# Substitutions in a minibinder against a YdhG-like domain

The surface that this binder covers is built from strands and loops of a YdhG-like domain-containing protein from the Parcubacteria group. A tryptophan and several isoleucines give it a hydrophobic character, while nearby loops supply lysines and other polar groups. The 77-residue minibinder meets it with two helices and an acidic N-terminal loop. Every structure here is computed, and every outcome comes from comparing predicted interfaces rather than from measurement.

Target sequence: MMSIANQNTMSSEKTQKNMQKPKNIIKRFLAWIGLKEKIHNNESLPPLFKENEIWWSYIGENVGVEINGKDQKFTRPVFVFKKYDKYSFLGLPLTTKPKTGSWFAPITFIGINQNVVLSQGRVYDYRRFKEKIGELDEKDSKIIRDMYFKLHNIAEKNRPPVISDRSRG

Starting binder: SEDEDEDEDEDENGGGLNGLVNRTINAKYDDMMAKLIEKYLEAKKKSPEVLKATIKERQVEFAAFQAEMAAFKAAAQ

Structure prediction before any mutation:
Amino acid sequence: MMSIANQNTMSSEKTQKNMQKPKNIIKRFLAWIGLKEKIHNNESLPPLFKENEIWWSYIGENVGVEINGKDQKFTRPVFVFKKYDKYSFLGLPLTTKPKTGSWFAPITFIGINQNVVLSQGRVYDYRRFKEKIGELDEKDSKIIRDMYFKLHNIAEKNRPPVISDRSRG
Amino acid sequence: SEDEDEDEDEDENGGGLNGLVNRTINAKYDDMMAKLIEKYLEAKKKSPEVLKATIKERQVEFAAFQAEMAAFKAAAQ
Repeated sequence: MMSIANQNTMSSEKTQKNMQKPKNIIKRFLAWIGLKEKIHNNESLPPLFKENEIWWSYIGENVGVEINGKDQKFTRPVFVFKKYDKYSFLGLPLTTKPKTGSWFAPITFIGINQNVVLSQGRVYDYRRFKEKIGELDEKDSKIIRDMYFKLHNIAEKNRPPVISDRSRG
Repeated sequence: SEDEDEDEDEDENGGGLNGLVNRTINAKYDDMMAKLIEKYLEAKKKSPEVLKATIKERQVEFAAFQAEMAAFKAAAQ
């Protein structure tokens, strides 16, 4: 014997499932908007963070080719490229997808070969930090910076090289 | 041209079987990375010796995972 109350209960449970695990892109955007509001309203003090650290960070669900956060947490590891102040930094996301090319800086982090996505840099507020994972060594940090500068400074691509960085560095 | 310097992965965004396979592989890489990071952070809290052993174990685990992904992709083609 099914009652109206039982049908409403089943509908409510299905709605809870959809809200907890979005199935399509529209549901992911809506779930992210809710989390983003909570992140924005977080009144916690900024953690002590430094350049060259890697943090789980809330990236969210973004547009087109812009990199997204993973799963229901909307997070990805992010390299702190440039700290602007106590509150903000230029971050570069990491990927484990095996990619090559001028847009990807190969690094080793936590003993695993990974890539820093040089083309997906953006400003982050500290409230996007979820958890510190670790810090890259100076060698990999320098590689990232050298490749980032080269990628974003197209005017020097056509000039005679003054030096190789290795020979004059 | 044949020497385009852009990194393209149109299979990842495609709607056919290749697109589905690539999206599946990418999701598995993300899940594996989250697991590796979790185990790394747990070991880091214990000791440098546990951390070093964990890194070695995770390197073997990740190499096996990469081989599995390559086999999965090959079998789907």

At the start, the binder's first helix lies across target W56, T96, I110, I112 and I133, its second helix meets target G111 and I112, and its acidic loop reaches target K97 and F104. Each mutant carries one substitution in the binder and is compared with the reference, the best design so far, which is initially the starting binder.

## 1. M33→E

M33, in the first helix, rests against target T96 and Q114. Glutamate here is predicted to be damaging. The mutant has no reliable placement on the target, so its contacts are unknown, but a charged group may be costly to strip of water at this position.

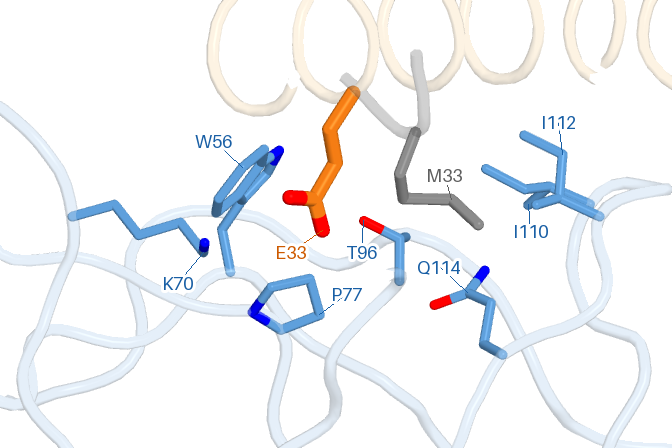
M33→E near target K70, P77, T96 and Q114, with the old side chain in gray, the new one in orange and target residues in blue. Here and below, any dashes link polar atoms that lie close in one sampled model; the text goes by what most predictions agree on, which may be fewer bonds.

## 2. E6→F

E6 sits in the acidic loop and has no consistent partner on the target. The substitution is predicted to be tolerated, without benefit, and the reference stays. F6 finds no partner either, although the binder shifts and its D7 gains a salt bridge to target K99. The loop seems able to rearrange at little cost.

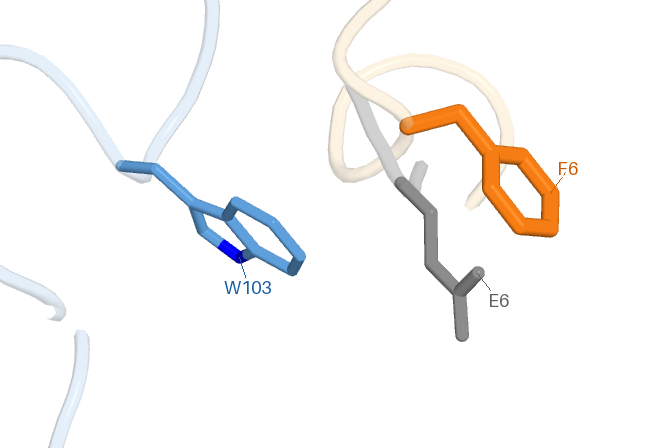
E6→F, shown with target W103.

## 3. L36→W

L36 of the first helix contacts target I112. With tryptophan in its place, the modelled interface deteriorates, and the binder's position becomes uncertain. The indole ring is plausibly too bulky for a space that accommodates leucine.

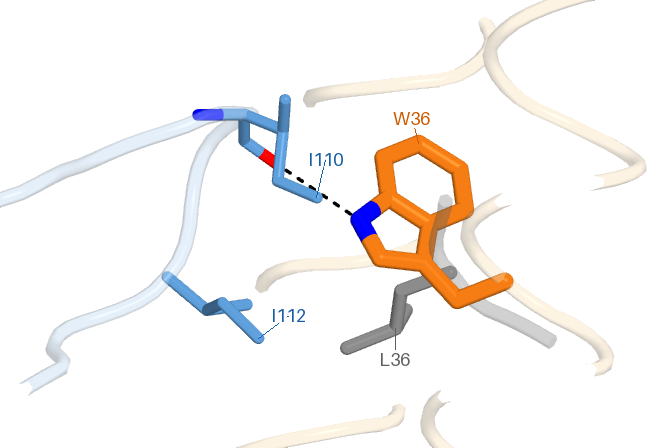
L36→W beside target I110 and I112.

## 4. L41→K

Further along that helix, L41 lies against target E131 and I133. The lysine mutant is a far poorer predicted binder, with no dependable bound arrangement. Lysine could in principle pair with E131, but that apparently cannot replace leucine's nonpolar contact with I133.

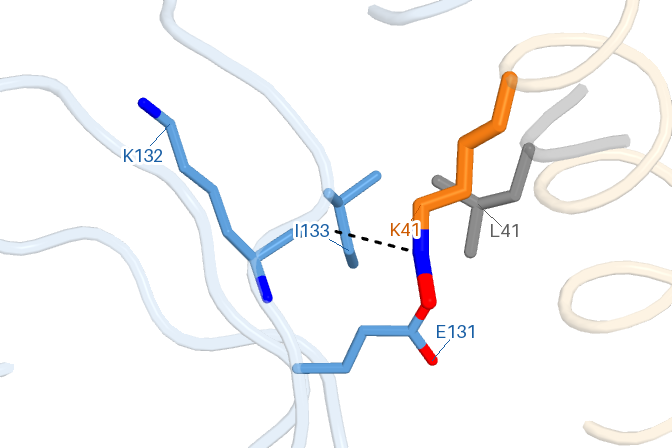
L41→K with target E131, K132 and I133.

## 5. F62→E

F62 reaches from the second helix to target I112. Its replacement by glutamate is predicted to be severely harmful. No trustworthy complex emerges, probably because a carboxylate favors water and cannot cover an isoleucine as an aromatic ring does.

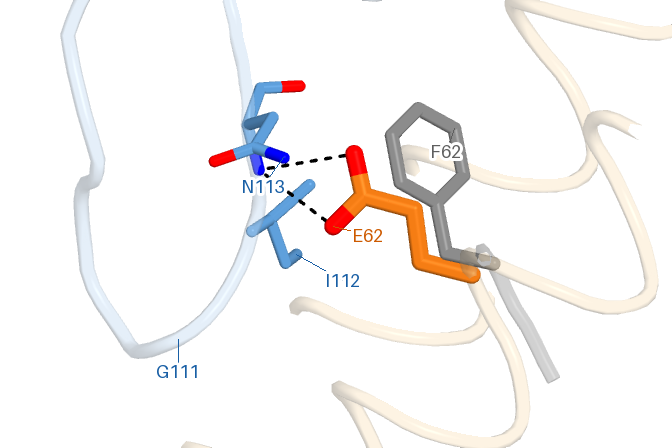
F62→E near target G111, I112 and N113.

## 6. Y40→I

Y40, on the first helix, leans on target I110 and I133. The modelled interface deteriorates sharply with isoleucine, and the binder cannot be placed with any certainty. Isoleucine is hydrophobic, so the loss suggests that tyrosine's reach or flat shape matters here.

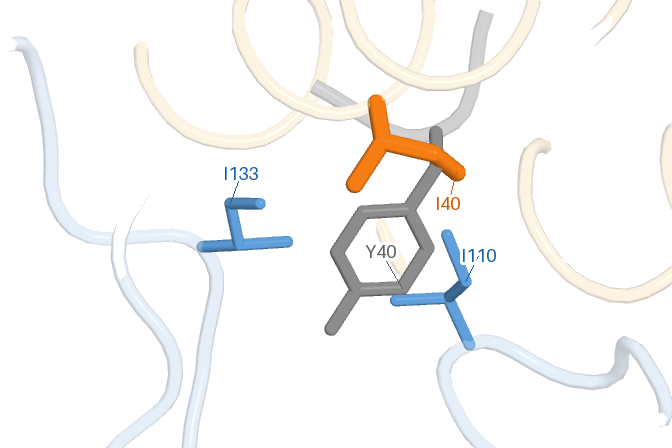
Y40→I beside target I110 and I133.

## 7. E12→D

E12, in the acidic loop, forms a salt bridge with target K97. Shortening it to aspartate is predicted to be harmless, though no improvement, so E12 is retained. D12 keeps the charge but makes no lasting contact, which suggests that this bridge contributes little.

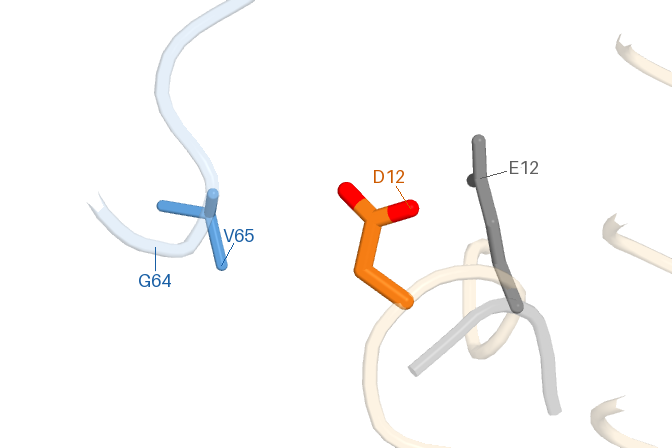
E12→D with target G64 and V65, the old binder superimposed on the new pose.

## 8. I37→Q

I37 projects from the first helix onto target W56 and I133. Glutamine is predicted to be highly damaging. The mutant's docking is too uncertain to read contacts from, but a polar amide is likely a poor match for these two hydrophobic side chains.

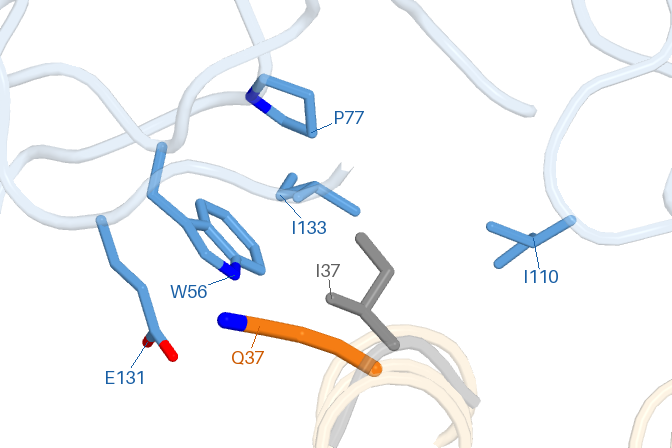
I37→Q among target W56, P77, I110 and I133, the mutant superimposed on the earlier design's pose.

## 9. D9→S

Loop residue D9 only grazes target K99. Serine leaves the modelled interface about as good as before and is not adopted. The binder shifts, and S9 has no persistent partner. Presumably so marginal a contact leaves little to lose.

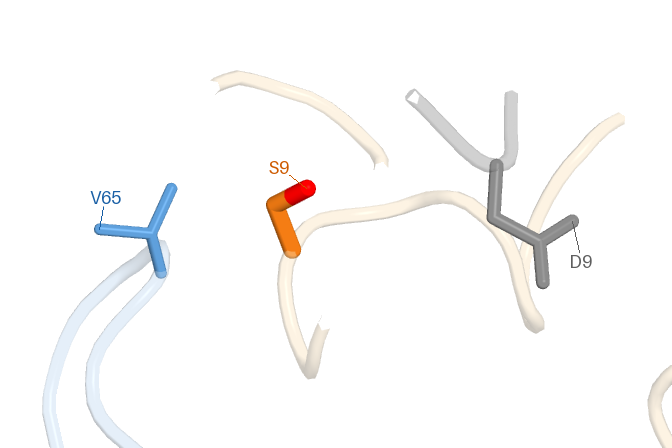
D9→S with target V65, the old binder overlaid on the new pose.

## 10. L41→E

This substitution puts a negative charge where L41 meets target E131 and I133. It is predicted to be very harmful, and no well-defined complex results. Repulsion from E131 may contribute, but since lysine also fares badly, the simpler inference is that the position needs its nonpolar contact.

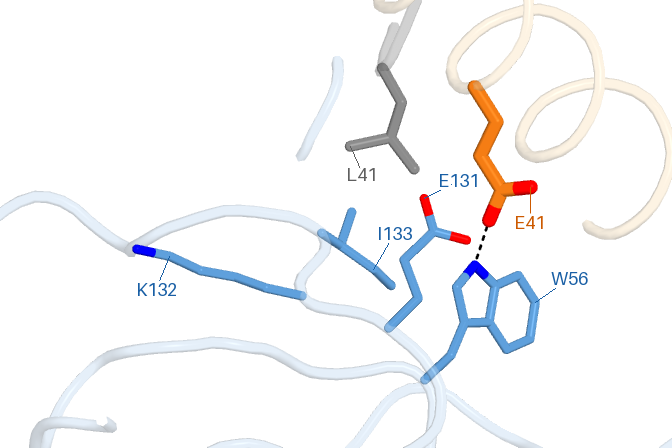
L41→E near target W56, E131, K132 and I133.

## 11. R58→M

R58, on the second helix, makes only glancing contact with target I112. Methionine is predicted to be advantageous, and this mutant becomes the reference. M58 settles against both I110 and I112 of the target. Its flexible, uncharged side chain probably covers these isoleucines better than arginine, whose charged tip needs water or a polar partner.

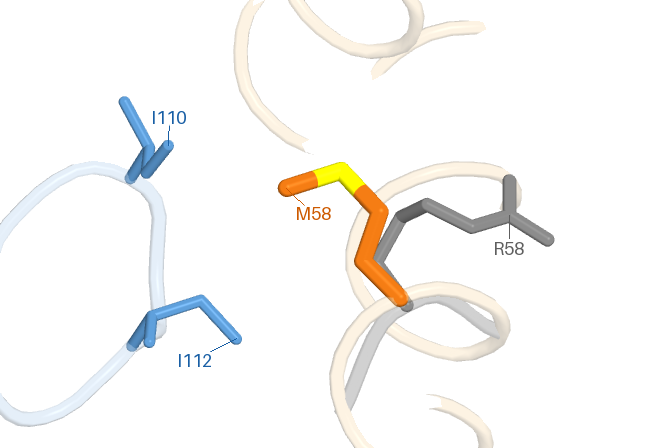
R58→M beside target I110 and I112.

## 12. D5→L

D5, near the start of the acidic loop, brushes target W103. The substitution is predicted to be neutral and is not carried forward. L5 does lie against W103, but binder Y29 loses contact with target K97. The changes may offset each other, or neither may matter much.

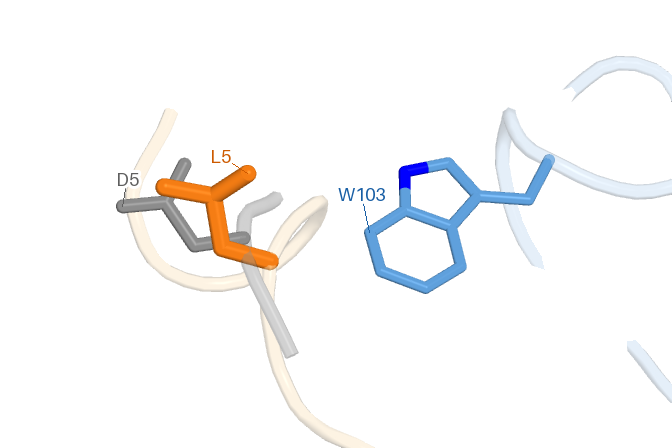
D5→L next to target W103.

## 13. M33→Q

In the current reference, M33 of the first helix touches target T96. With glutamine the modelled interface improves, and the new reference carries both Q33 and M58. Q33 hydrogen-bonds to target K70 and Q114 and fits against K70, P77 and T96. Elsewhere, binder D9 gains a salt bridge to target K99.

This partly polar site appears to reward hydrogen bonding. Glutamate, predicted to be damaging in the starting binder, has nearly the same shape, so the difference may lie in glutamine's neutral amide, which can donate hydrogen bonds as well as accept them.

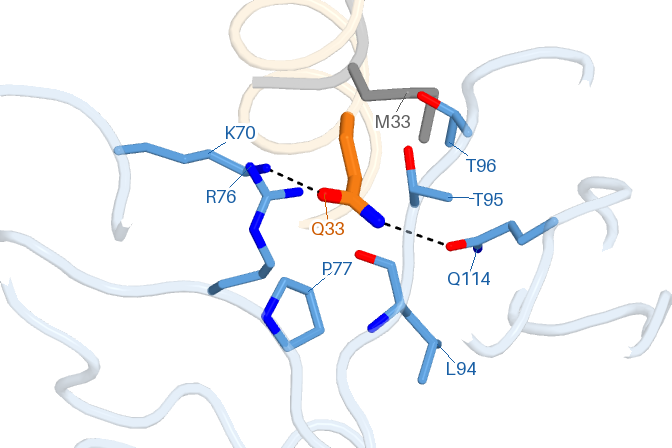
M33→Q among target K70, R76, P77, T96 and Q114.

## 14. Y40→I

This substitution recurs, now alongside Q33 and M58, in a reference where Y40 contacts target I110. Again the mutant is a much poorer predicted binder. I40 still touches I110, but the binder moves. Its N26 gains a hydrogen bond to target K97, its D30 backbone one to target K70, and its K44 one to the backbone of target I133.

Meanwhile, binder E12 loses its salt bridge to target K97, and binder Q33 and L41 lose their packing against target K70 and I133, respectively. Tyrosine may seat the whole helix in a way for which the new hydrogen bonds cannot compensate.

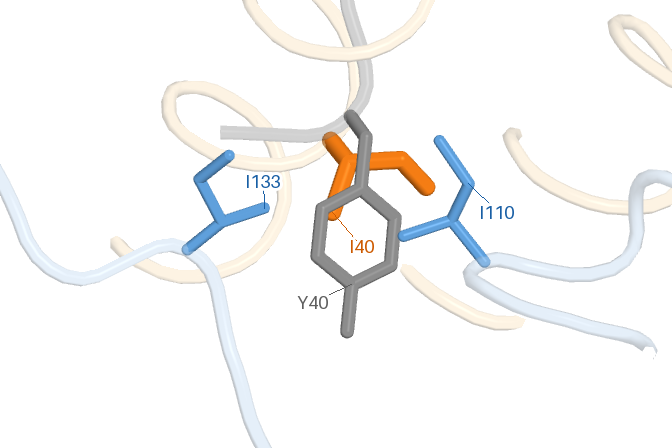
Y40→I, shown with target I110 and I133.

## 15. I37→T

In the reference, I37 nestles among target W56, P77 and I133. Threonine is predicted to be harmful. T37 keeps W56 and I133 but no longer reaches P77. Binder Q33 trades its hydrogen bond to target Q114 for one to target R76, and binder D30 loses a salt bridge to target K70. Together with the glutamine result, this suggests that position 37 needs a fully nonpolar side chain, and that sharing isoleucine's branching is not enough.

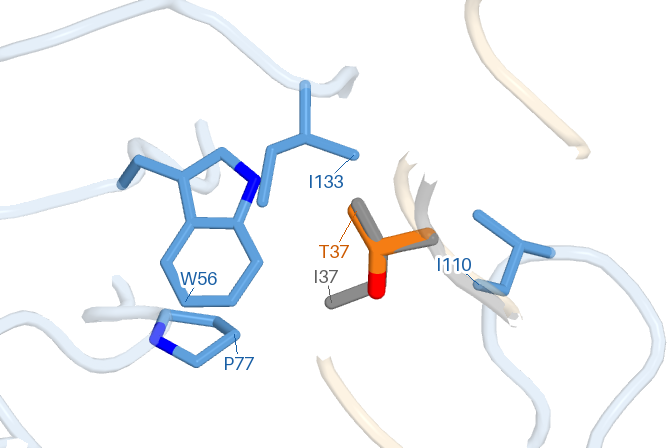
I37→T among target W56, P77, I110 and I133.

## 16. N13→E

N13, in the binder's loop, skims target G64 and V65. Glutamate is predicted to be tolerated but brings no gain, leaving the reference unchanged. E13 makes no regular contact, and neighboring E12 loses its salt bridge to target K97. Once more that bridge looks dispensable, perhaps because water competes for both charges.

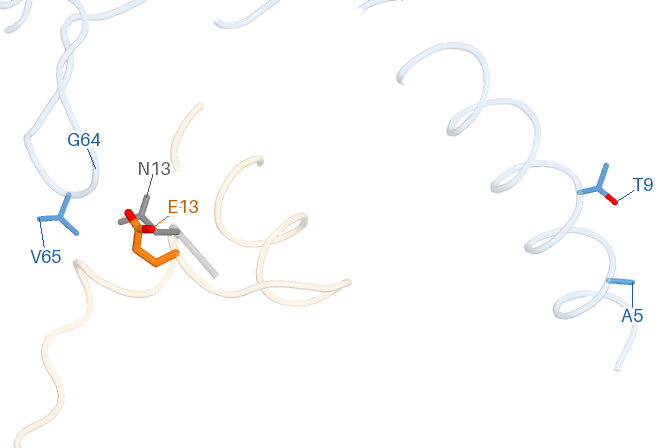
N13→E with target A5, T9, G64 and V65.

## 17. D30→I

D30, on the first helix, lies against target K70 and forms salt bridges with both K70 and R76. The modelled interface deteriorates when isoleucine replaces it. I30 touches both residues but cannot pair with their charges, and binder Q33 loses its hydrogen bond and packing with K70. Aspartate probably both complements this basic patch and holds K70 where Q33 can reach it.

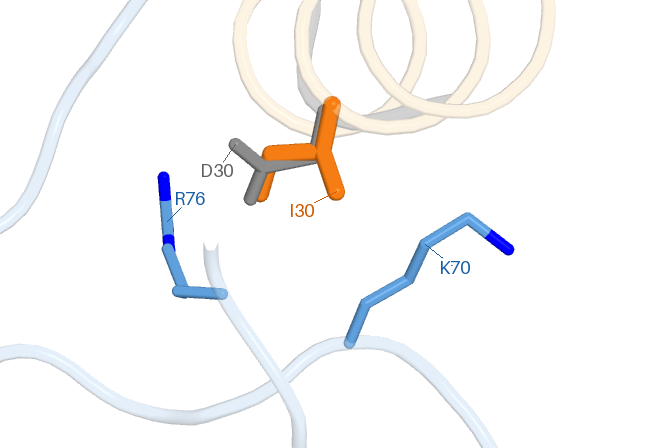
D30→I beside target K70 and R76.

## The final design and what this target wants

The best design overall is mutant 13, which combines R58→M and M33→Q. It is a far better predicted binder than the starting design, and its interface is modelled with confidence.

Final binder: SEDEDEDEDEDENGGGLNGLVNRTINAKYDDMQAKLIEKYLEAKKKSPEVLKATIKEMQVEFAAFQAEMAAFKAAAQ

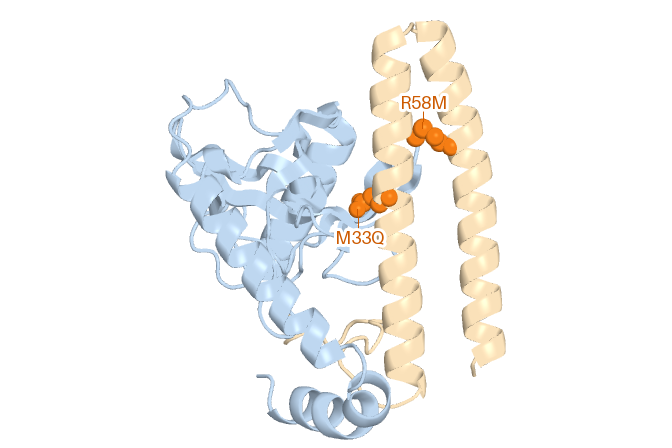
The whole final complex, with the target in pale blue, the binder in pale orange and the side chains from M33→Q and R58→M as orange spheres.

The predictions favor a closely fitted hydrophobic face over target W56, I110, I112 and I133. On the binder, that means aliphatic side chains at 36, 37 and 41, aromatic rings at 40 and 62, and methionine rather than arginine at 58. Beside this face they favor matched polar groups: a neutral amide at binder position 33 for target K70 and Q114, and an acid at 30 for target K70 and R76.

The acidic loop appears to matter less. In the final model, binder E6 hydrogen-bonds to target S102 and W103, and binder D9 and E12 pair with target K99 and K97, yet no substitution tried in this loop appreciably changes predicted binding.

What the predictions disfavor lies on the binder's helices: charge at 41, an acid at 33 or 62, polar side chains at 37, tryptophan's bulk at 36, and isoleucine in place of either the ring at 40 or the acid at 30.